The target is a lipoyl-binding domain-containing protein from Chloroflexota: MALIEVKMPKYGMTMTHGIIAKWHVSEGDHIEKGQPLLTIETEKVSTDLEAPASGTVVELTFAQDDEAEVGAVIAYIEES

The starting design is an 85-residue minibinder: DLIEREMRAAVNWILRQGPNAQRYASEAFAAFYLFLRRELAEAERDLAEGRIGEREFERRRAEVERTMASLFALFKPAFRRLRAR

Folding the sequences together gives this model.
């Protein structure tokens, strides 16, 4: 069993944080690798971040409309 | 019982921290979660290998489940408080 950290990615050289515009999943959901997890908004771009692995969503550490710094863990997935 | 005390102590300490509190909360959550998952897996293995019976397995599973519920009950409000700062 592996616990996968989903981190706020860096989309640009000057990006320091992103806004969680929308979660597409809930805690307890089963997800597939490549499935959209959330929409991230920055000053320059709005884009979806996809699941890095298949498994179960264990915890969403930031809520919709929260600001998370680049590199912060925003979700945990238990890989199946 | 001891694990729940450790979880509460960790949350209390985390909430007193400054800029790094969010990272500490994430790390602590992950560590306690993984510990509890390993406890359940060990109980399952012990049952499968005949080292414990059904009654003891159910006792261990129920304890893990109760402690897991406490983990989420303690950490979800902690994450919320830290975000509000």
């Amino acid at each position: 069993m592996a616990l996968i950290e989903v981190k706020m990615p860096k989309y640009g050289m000057t990006m320091t944080h992103g806004i969680i515009a929308k979660w597409h999943v809930s805690e307890g959901d089963h997800i597939e690798k490549g499935q959209p997890l959330l929409t991230i908004e920055t000053e320059k771009v709005s884009t979806d971040l996809e699941a890095p692995a298949s498994g179960t969503v264990v915890e969403l550490t930031f809520a919709q409309d929260d600001e998370a710094e680049v590199g912060a863990v925003i979700a945990y997935i238990e890989e199946s | 019982d001891l694990i729940e005390r450790e979880m509460r102590a960790a949350v209390n300490w985390i909430l007193r921290q400054g800029p790094n509190a969010q990272r500490y909360a994430s790390e602590a959550f992950a560590a306690f979660y993984l510990f509890l998952r390993r406890e359940l897996a060990e109980a399952e293995r012990d049952l499968a290998e005949g080292r414990i019976g059904e009654r003891e397995f159910e006792r261990r599973r129920a304890e893990v489940e109760r402690t897991m519920a406490s983990l989420f009950a303690l950490f979800k409000p902690a994450f919320r408080r830290l975000r509000a700062r």

The site spans strands and loops of the target. Leu3, Val58 and Tyr76 in the strands, with Met1 and Phe62 in the loops, offer nonpolar surface, while Glu27, Glu59, Asp66 and Glu78 supply negative charge. The binder meets them with its second and third helices.

All structures and binding outcomes here come from computer prediction, not from measurement. Each variant is made from the running best, initially the starting design, and compared with it. Mutations are always in the binder.

Problem: What happens when Arg37 is changed to Asn?

Solution: The variant comes out far behind in the prediction and is dropped. Arg37, on helix 2, lies against the target's Met1 and forms a salt bridge with its Glu78. With Asn, the binder cannot be placed reliably. A short, neutral side chain probably lacks both the reach and the charge for this spot.

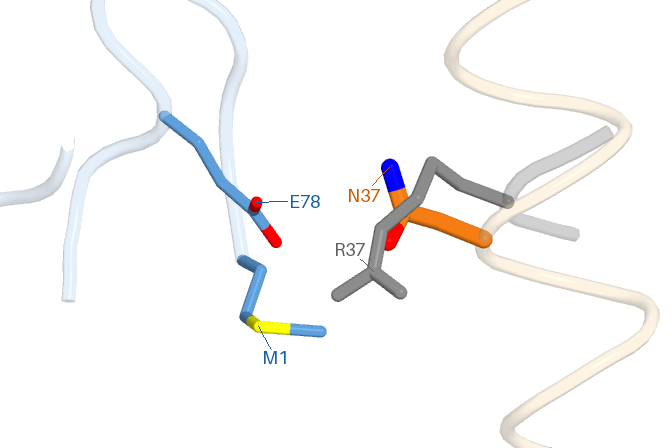
Arg37 to Asn near the target's Met1 and Glu78, with the old side chain gray, the new one orange and target residues blue. Each close-up shows one of several predicted models, with close polar atoms joined by dashes; the text follows the consensus of the predictions, so the two can differ.

Problem: How does the design fare with Phe29 to Met, Leu34 to Ala and Arg37 to Ser?

Solution: Predicted binding is much weaker, and no dependable pose emerges. In the running best, Phe29 covers the target's Val58, Glu59 and Tyr76, and Leu34 meets its Met1 and Leu3. The mutations remove a ring, trim a hydrophobic side chain and take away the charge facing the target's Glu78. Any of these could matter.

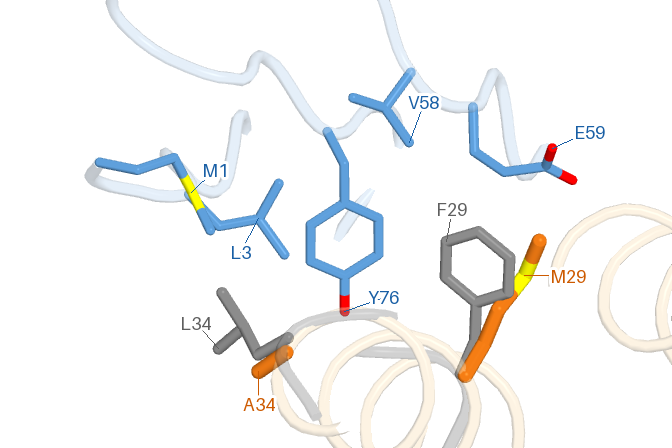
Phe29 to Met and Leu34 to Ala, overlaid on the earlier pose beside the target's Met1, Leu3, Val58, Glu59 and Tyr76.

Problem: What is the effect of Phe72 to Leu?

Solution: The mutation is predicted to be very damaging, leaving the binder's position uncertain. Phe72, on helix 3, only grazes the target's Val58 and Glu59, so its contacts do not explain so large a loss. The ring may also help support the binder's own helices.

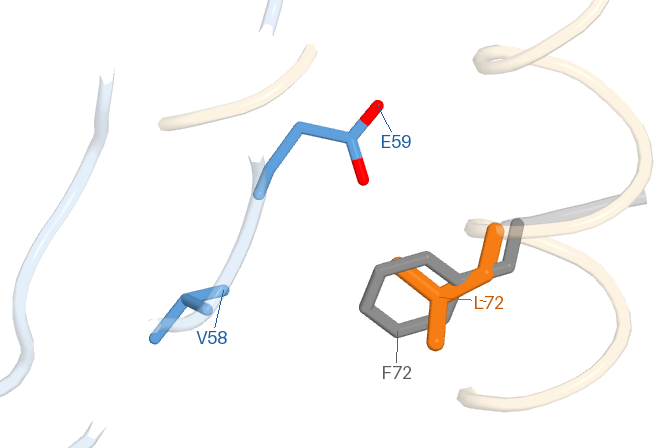
Phe72 to Leu beside the target's Val58 and Glu59.

Problem: What follows from Ala30 to Phe, Tyr33 to Glu and Arg83 to Lys?

Solution: The modelled interface deteriorates sharply, with no trustworthy arrangement of the two chains. Ala30 sits against the target's Tyr76, where a ring might not fit. Tyr33 covers the target's Leu3 and Val58 and hydrogen bonds to its Glu78, which Glu could repel. Arg83 touches the target's Phe62, bonds to its Thr61 backbone and pairs with its Asp66, and Lys offers fewer hydrogen-bonding options. The three effects cannot be separated.

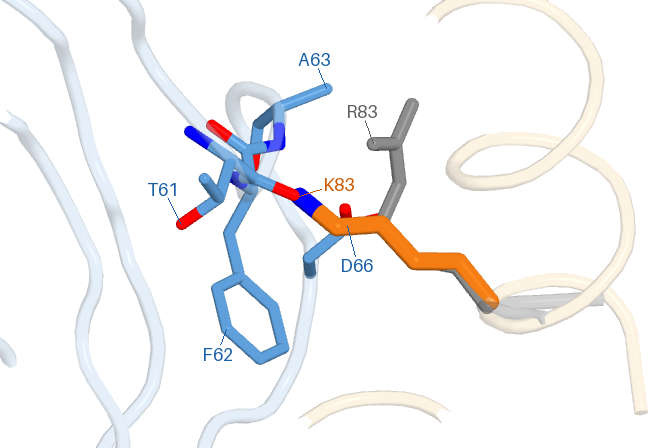
Arg83 to Lys, superimposed on the earlier pose near the target's Thr61, Phe62 and Asp66.

Problem: How does Leu34 to Phe compare with the running best?

Solution: It falls far behind in the prediction, and its docking is unresolved. Leu34 nestles against the target's Met1 and Leu3. Phe is also hydrophobic, so the likely trouble is shape: a broad, rigid ring may not fit where a branched chain does.

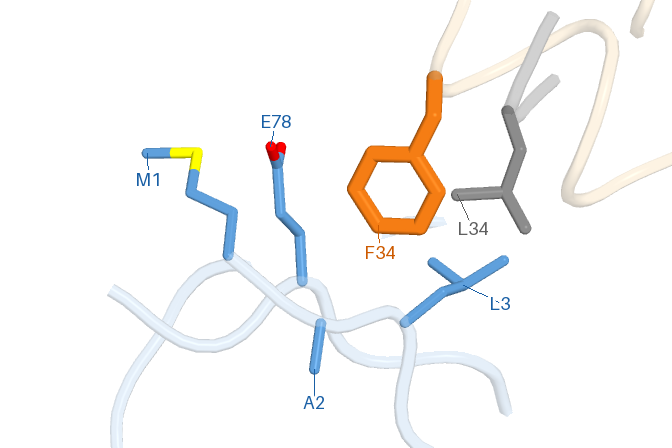
Leu34 to Phe near the target's Met1, Leu3 and Glu78.

Problem: What happens with Gln22 to Lys, Phe29 to Leu and Arg37 to Ile?

Solution: Together they are predicted to be highly damaging, and no reliable complex forms in the model. Lys brings a charge to where Gln22 touches the target's Phe62, and Leu replaces the ring over its Tyr76. Ile cannot form a salt bridge with its Glu78. That loss echoes the Asn37 variant, though it is not isolated here.

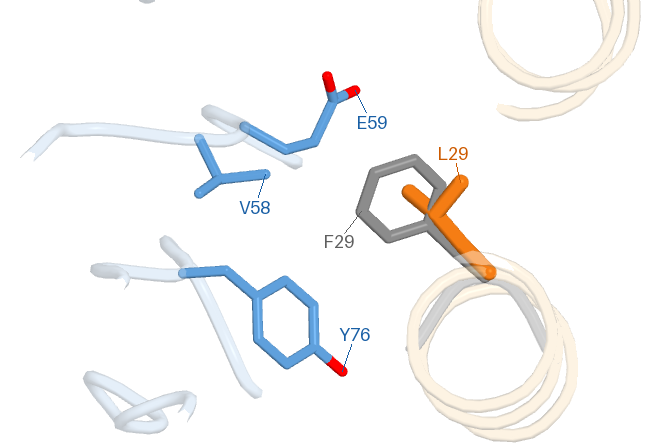
Phe29 to Leu, set on the earlier pose by the target's Val58, Glu59 and Tyr76.

Problem: What comes of Gln22 to Glu, Ser26 to Thr and Phe29 to Tyr?

Solution: Predicted binding is far weaker, with no settled pose, so the starting design remains the running best. Glu adds negative charge near an acidic target. Thr adds a branch at Ser26, which makes a backbone hydrogen bond with the target's Tyr76, and Tyr adds a hydroxyl near its Glu59. No single mutation can be blamed.

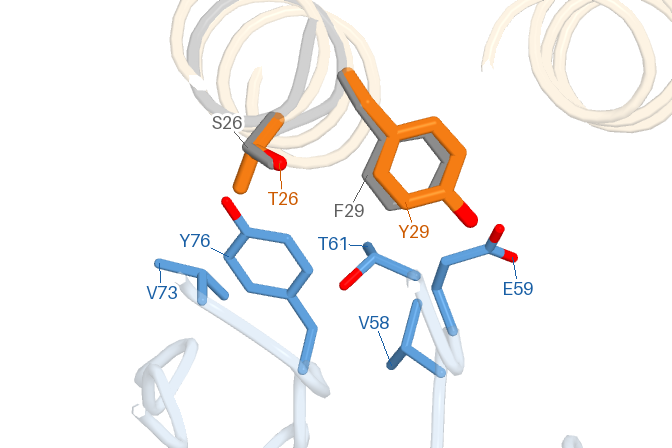
Phe29 to Tyr and Ser26 to Thr, overlaid on the earlier pose near the target's Val58, Glu59, Thr61, Val73 and Tyr76.

Problem: What is the effect of Phe79 to Trp?

Solution: The variant comes out ahead in the prediction and becomes the running best. Phe79, on helix 3, rests on the target's Glu59 and Thr61. Trp keeps the Thr61 contact and hydrogen bonds to Glu59. Its ring NH can donate to a carboxylate, as Phe cannot, which plausibly explains the gain.

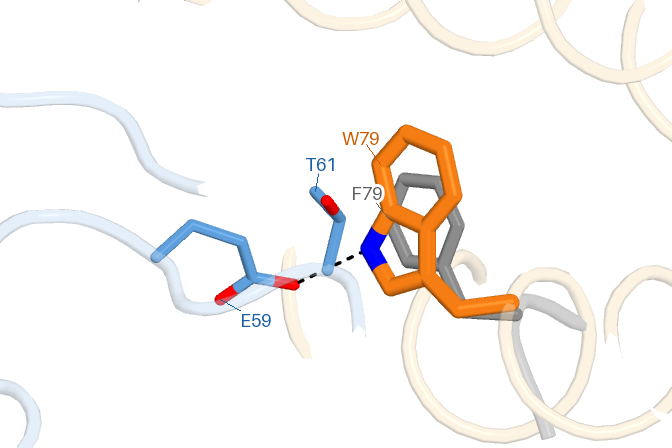
Phe79 to Trp beside the target's Glu59 and Thr61.

Problem: How does the design fare with Glu6 to Gln, Phe72 to His and Leu74 to Arg?

Solution: The modelled interface deteriorates, and the mutations are set aside. Phe72 by now rests on the target's Val58, and His keeps that contact while adding a hydrogen bond to its Glu59. Binder positions 6 and 74 have no lasting contact with the target before or after. The contacts do not explain the loss, and an added hydrogen bond evidently guarantees nothing.

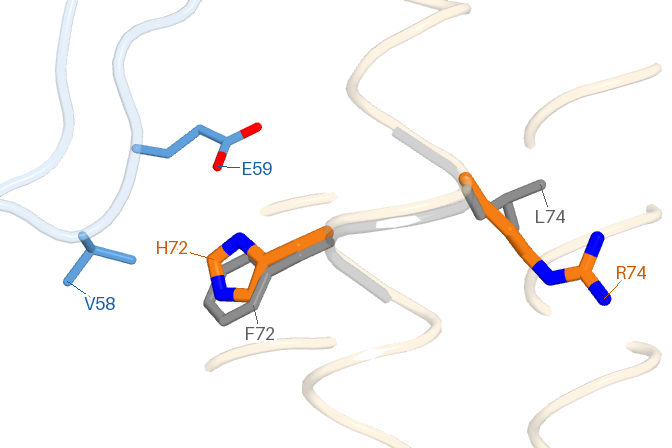
Phe72 to His and Leu74 to Arg, with the target's Val58 and Glu59.

Problem: What follows from Gln22 to Met, Phe29 to Tyr and Arg83 to Asn?

Solution: Predicted binding is stronger, and all three mutations join Trp79 in the running best. Met22 touches the target's Phe62, as Gln did. Tyr29 gives up contact with the target's Val58 but stays on its Glu59 and Tyr76, gaining a hydrogen bond to Glu59. Asn83 keeps the Thr61 backbone bond and Phe62 contact, and exchanges the salt bridge to the target's Asp66 for a hydrogen bond. The credit belongs to the set. Tyr29 also appeared in a losing variant, so its context seems to matter.

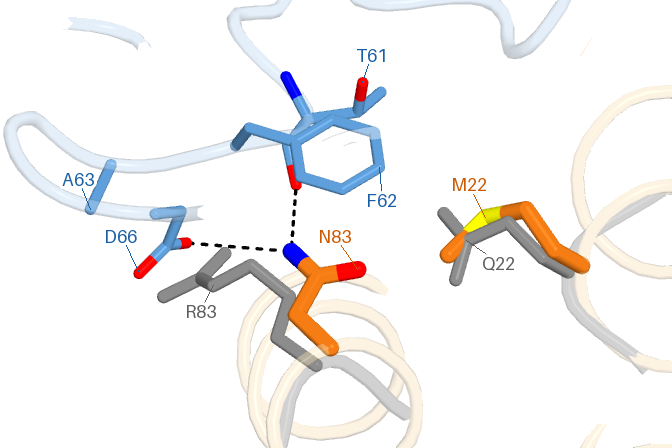
Arg83 to Asn and Gln22 to Met near the target's Thr61, Phe62 and Asp66.

Problem: What happens when Phe72 is changed to Asn?

Solution: This variant comes out behind in the prediction. Asn loses the contact with the target's Val58 and only brushes its Glu59. Binder Ala30 gains contact with the target's Tyr76, but the hydrogen bonds from Tyr29 to the target's Glu59 and from Lys76 to its Leu60 backbone disappear. The large Phe ring may hold its neighbors in position, which would also fit the Leu and His results.

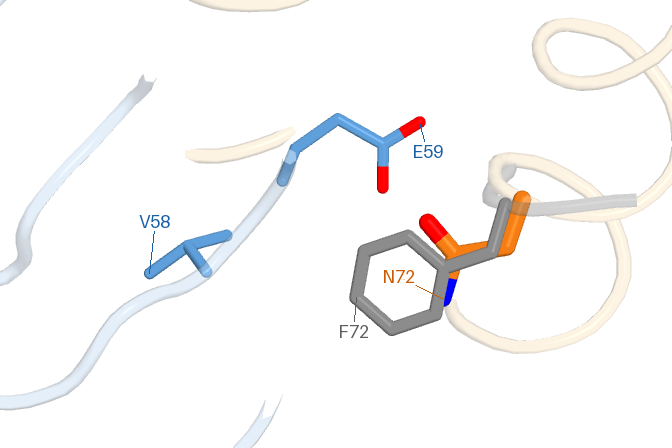
Phe72 to Asn next to the target's Val58 and Glu59.

Problem: How does Asn83 to Arg compare with the running best?

Solution: Predicted binding is weaker, so Asn stays. Arg restores the salt bridge with the target's Asp66 and keeps the Thr61 and Phe62 contacts, but binder Lys76 loses its bond to the target's Leu60 backbone. This reversal isolates position 83 and favors Asn in this background. Perhaps the shorter side chain lets helix 3 sit better.

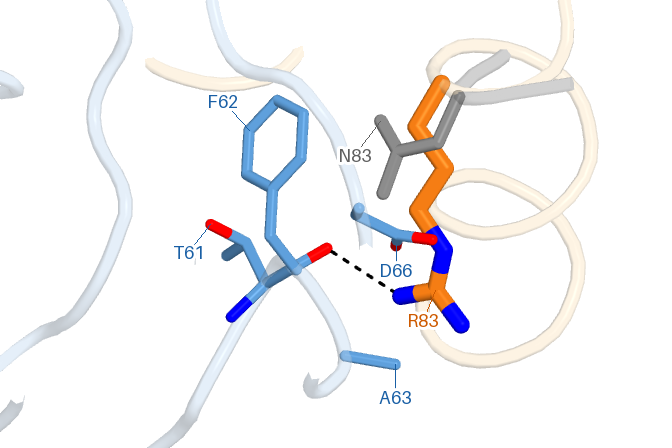
Asn83 to Arg by the target's Thr61, Phe62 and Asp66.

Problem: What is the effect of Asn83 to Asp?

Solution: The modelled interface deteriorates badly, and the pose becomes doubtful. Asp is about the size of Asn, but has no side-chain hydrogen to donate to the target's Thr61 backbone or Asp66. Its negative charge probably repels Asp66 as well.

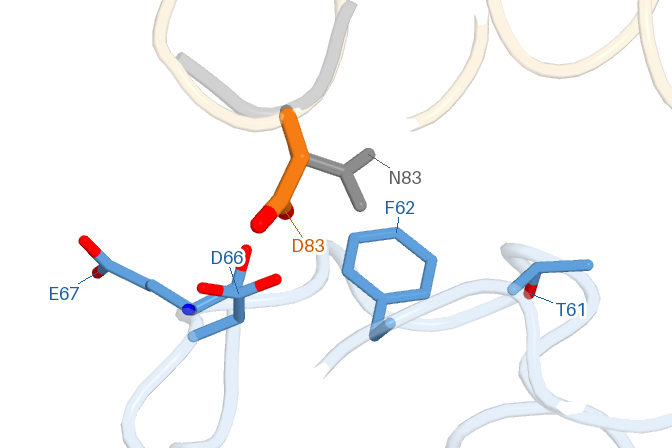
Asn83 to Asp, placed on the earlier pose near the target's Thr61, Phe62, Asp66 and Glu67.

Problem: What comes of Asn83 to Leu?

Solution: Leu is predicted to be severely damaging, with no convincing placement of the binder. It could in principle lie against the target's Phe62, but its side chain cannot hydrogen bond to Thr61 or Asp66. Taken with Asp and Arg, this suggests that the position needs a donor, preferably a compact one.

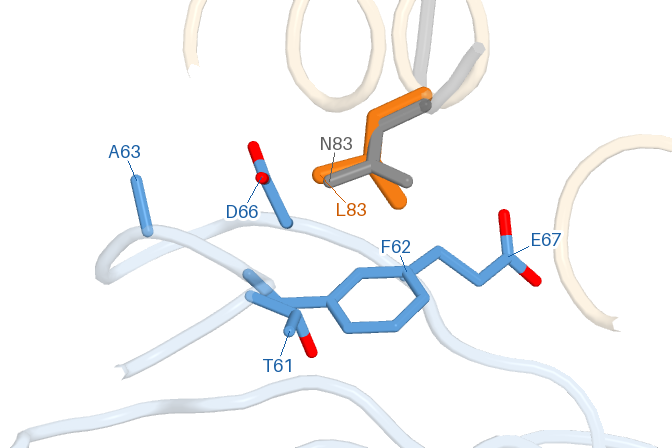
Asn83 to Leu, overlaid on the earlier pose by the target's Thr61, Phe62 and Asp66.

Problem: How does the design fare with Arg37 to Lys?

Solution: It comes out behind in the prediction, and Arg is retained. Lys preserves both the contact with the target's Met1 and the salt bridge to its Glu78, so the contacts alone do not explain the decline. The flat, forked tip of Arg may engage the carboxylate better.

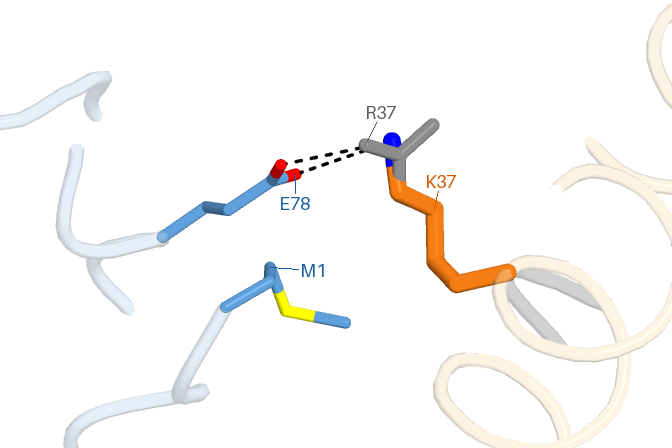
Arg37 to Lys beside the target's Met1 and Glu78.

Problem: What happens when Ser26 is changed to Arg?

Solution: Predicted binding is much weaker, and the model finds no secure pose. In the running best, Ser26 sits against the target's Val73 and makes a backbone hydrogen bond with its Tyr76. So close an approach probably leaves too little room for Arg.

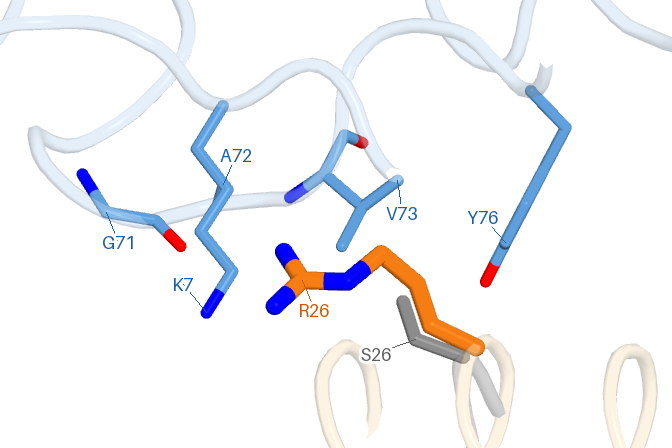
Ser26 to Arg, superimposed on the earlier pose near the target's Ala72, Val73 and Tyr76.

Problem: What is the effect of Met22 to Arg?

Solution: The mutation is predicted to be advantageous and enters the running best. Arg lies against the target's Phe62, as Met did, while binder Ser26 loses its contact with the target's Val73. No new bond accounts for the gain. Arg may interact favorably with the aromatic ring or with the target's overall negative charge.

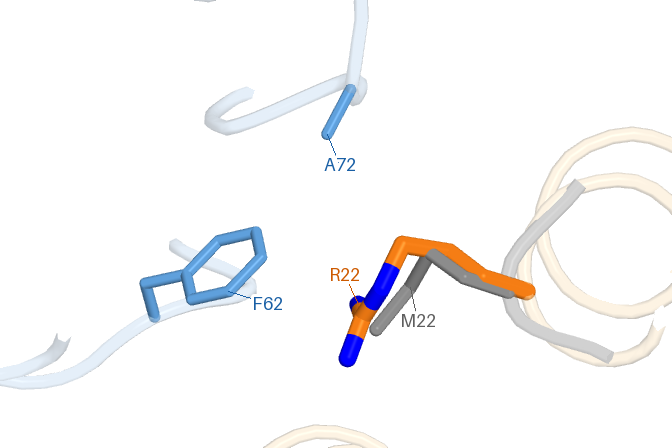
Met22 to Arg near the target's Phe62 and Ala72.

Problem: What follows from Tyr29 to Asn, Ala30 to Gly and Leu34 to Met?

Solution: The variant lands far behind in the prediction, without a credible pose. Asn removes the ring that lies on the target's Glu59 and Tyr76. Ala30 only skims the target's Leu3 and Tyr76, but Gly tends to loosen helices. Met reshapes the side chain facing the target's Met1 and Leu3. Their separate costs are unknown.

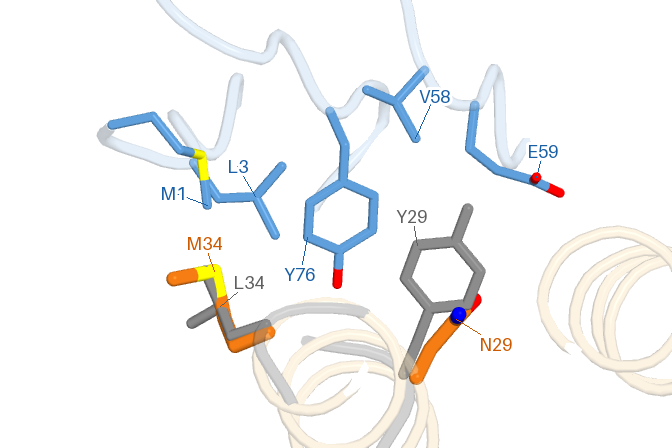
Tyr29 to Asn and Leu34 to Met, set on the earlier pose by the target's Met1, Leu3, Val58, Glu59 and Tyr76.

Problem: How does Lys76 to Glu compare with the running best?

Solution: The modelled interface deteriorates greatly, and the binder's placement is no longer reliable. Lys76, on helix 3, forms salt bridges with the target's Glu27 and Glu59 and hydrogen bonds to its Leu60 backbone. Reversing the charge probably turns attraction into repulsion, so Lys stays.

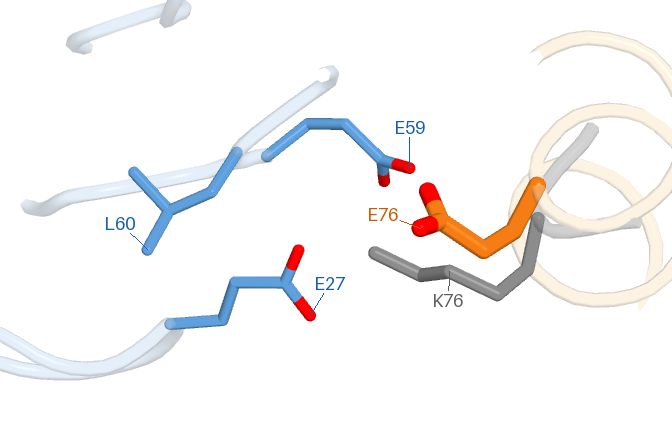
Lys76 to Glu, overlaid on the earlier pose near the target's Glu27, Glu59 and Leu60.

The best design overall carries Gln22 to Arg, Phe29 to Tyr, Phe79 to Trp and Arg83 to Asn. It comes out far ahead of the starting design in the prediction, and its interface is modelled with confidence.

Its sequence is: DLIEREMRAAVNWILRQGPNARRYASEAYAAFYLFLRRELAEAERDLAEGRIGEREFERRRAEVERTMASLFALFKPAWRRLNAR

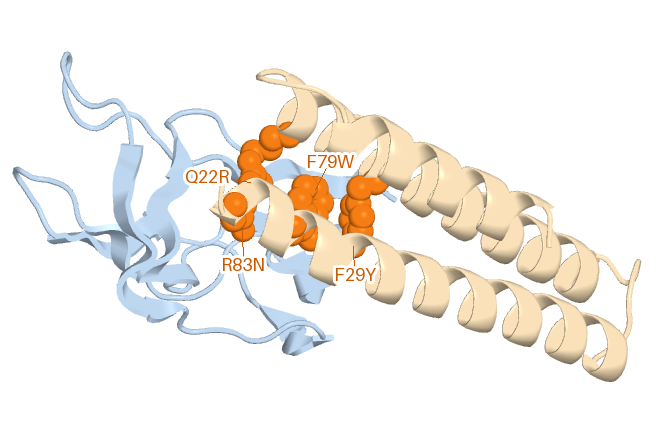
The whole final complex, with the target pale blue, the binder pale orange and side chains that differ from the start as orange spheres.

The predictions favor a binder that covers this target's nonpolar patches while offering positive charges and hydrogen bond donors to its acids. Around the target's Glu59, they favor Lys76, which also reaches its Glu27, and donor-bearing rings in Trp79 and Tyr29, though Tyr29 was never tested alone. At the target's Met1, Leu3 and Glu78, the favored design keeps branched Leu34, long and positive Arg37, and aromatic Tyr33, the last changed only in combination. Near the target's Thr61, Phe62 and Asp66, the preference is for a compact, neutral donor at binder position 83 and Arg at 22. A small residue at binder position 26 and Phe at 72 complete the fit.

The predictions argue against acidic side chains at binder positions 76 and 83, a nonpolar one at 83, extra bulk at 26 or 34, and replacing Arg37 or Phe72, even with chemically similar residues.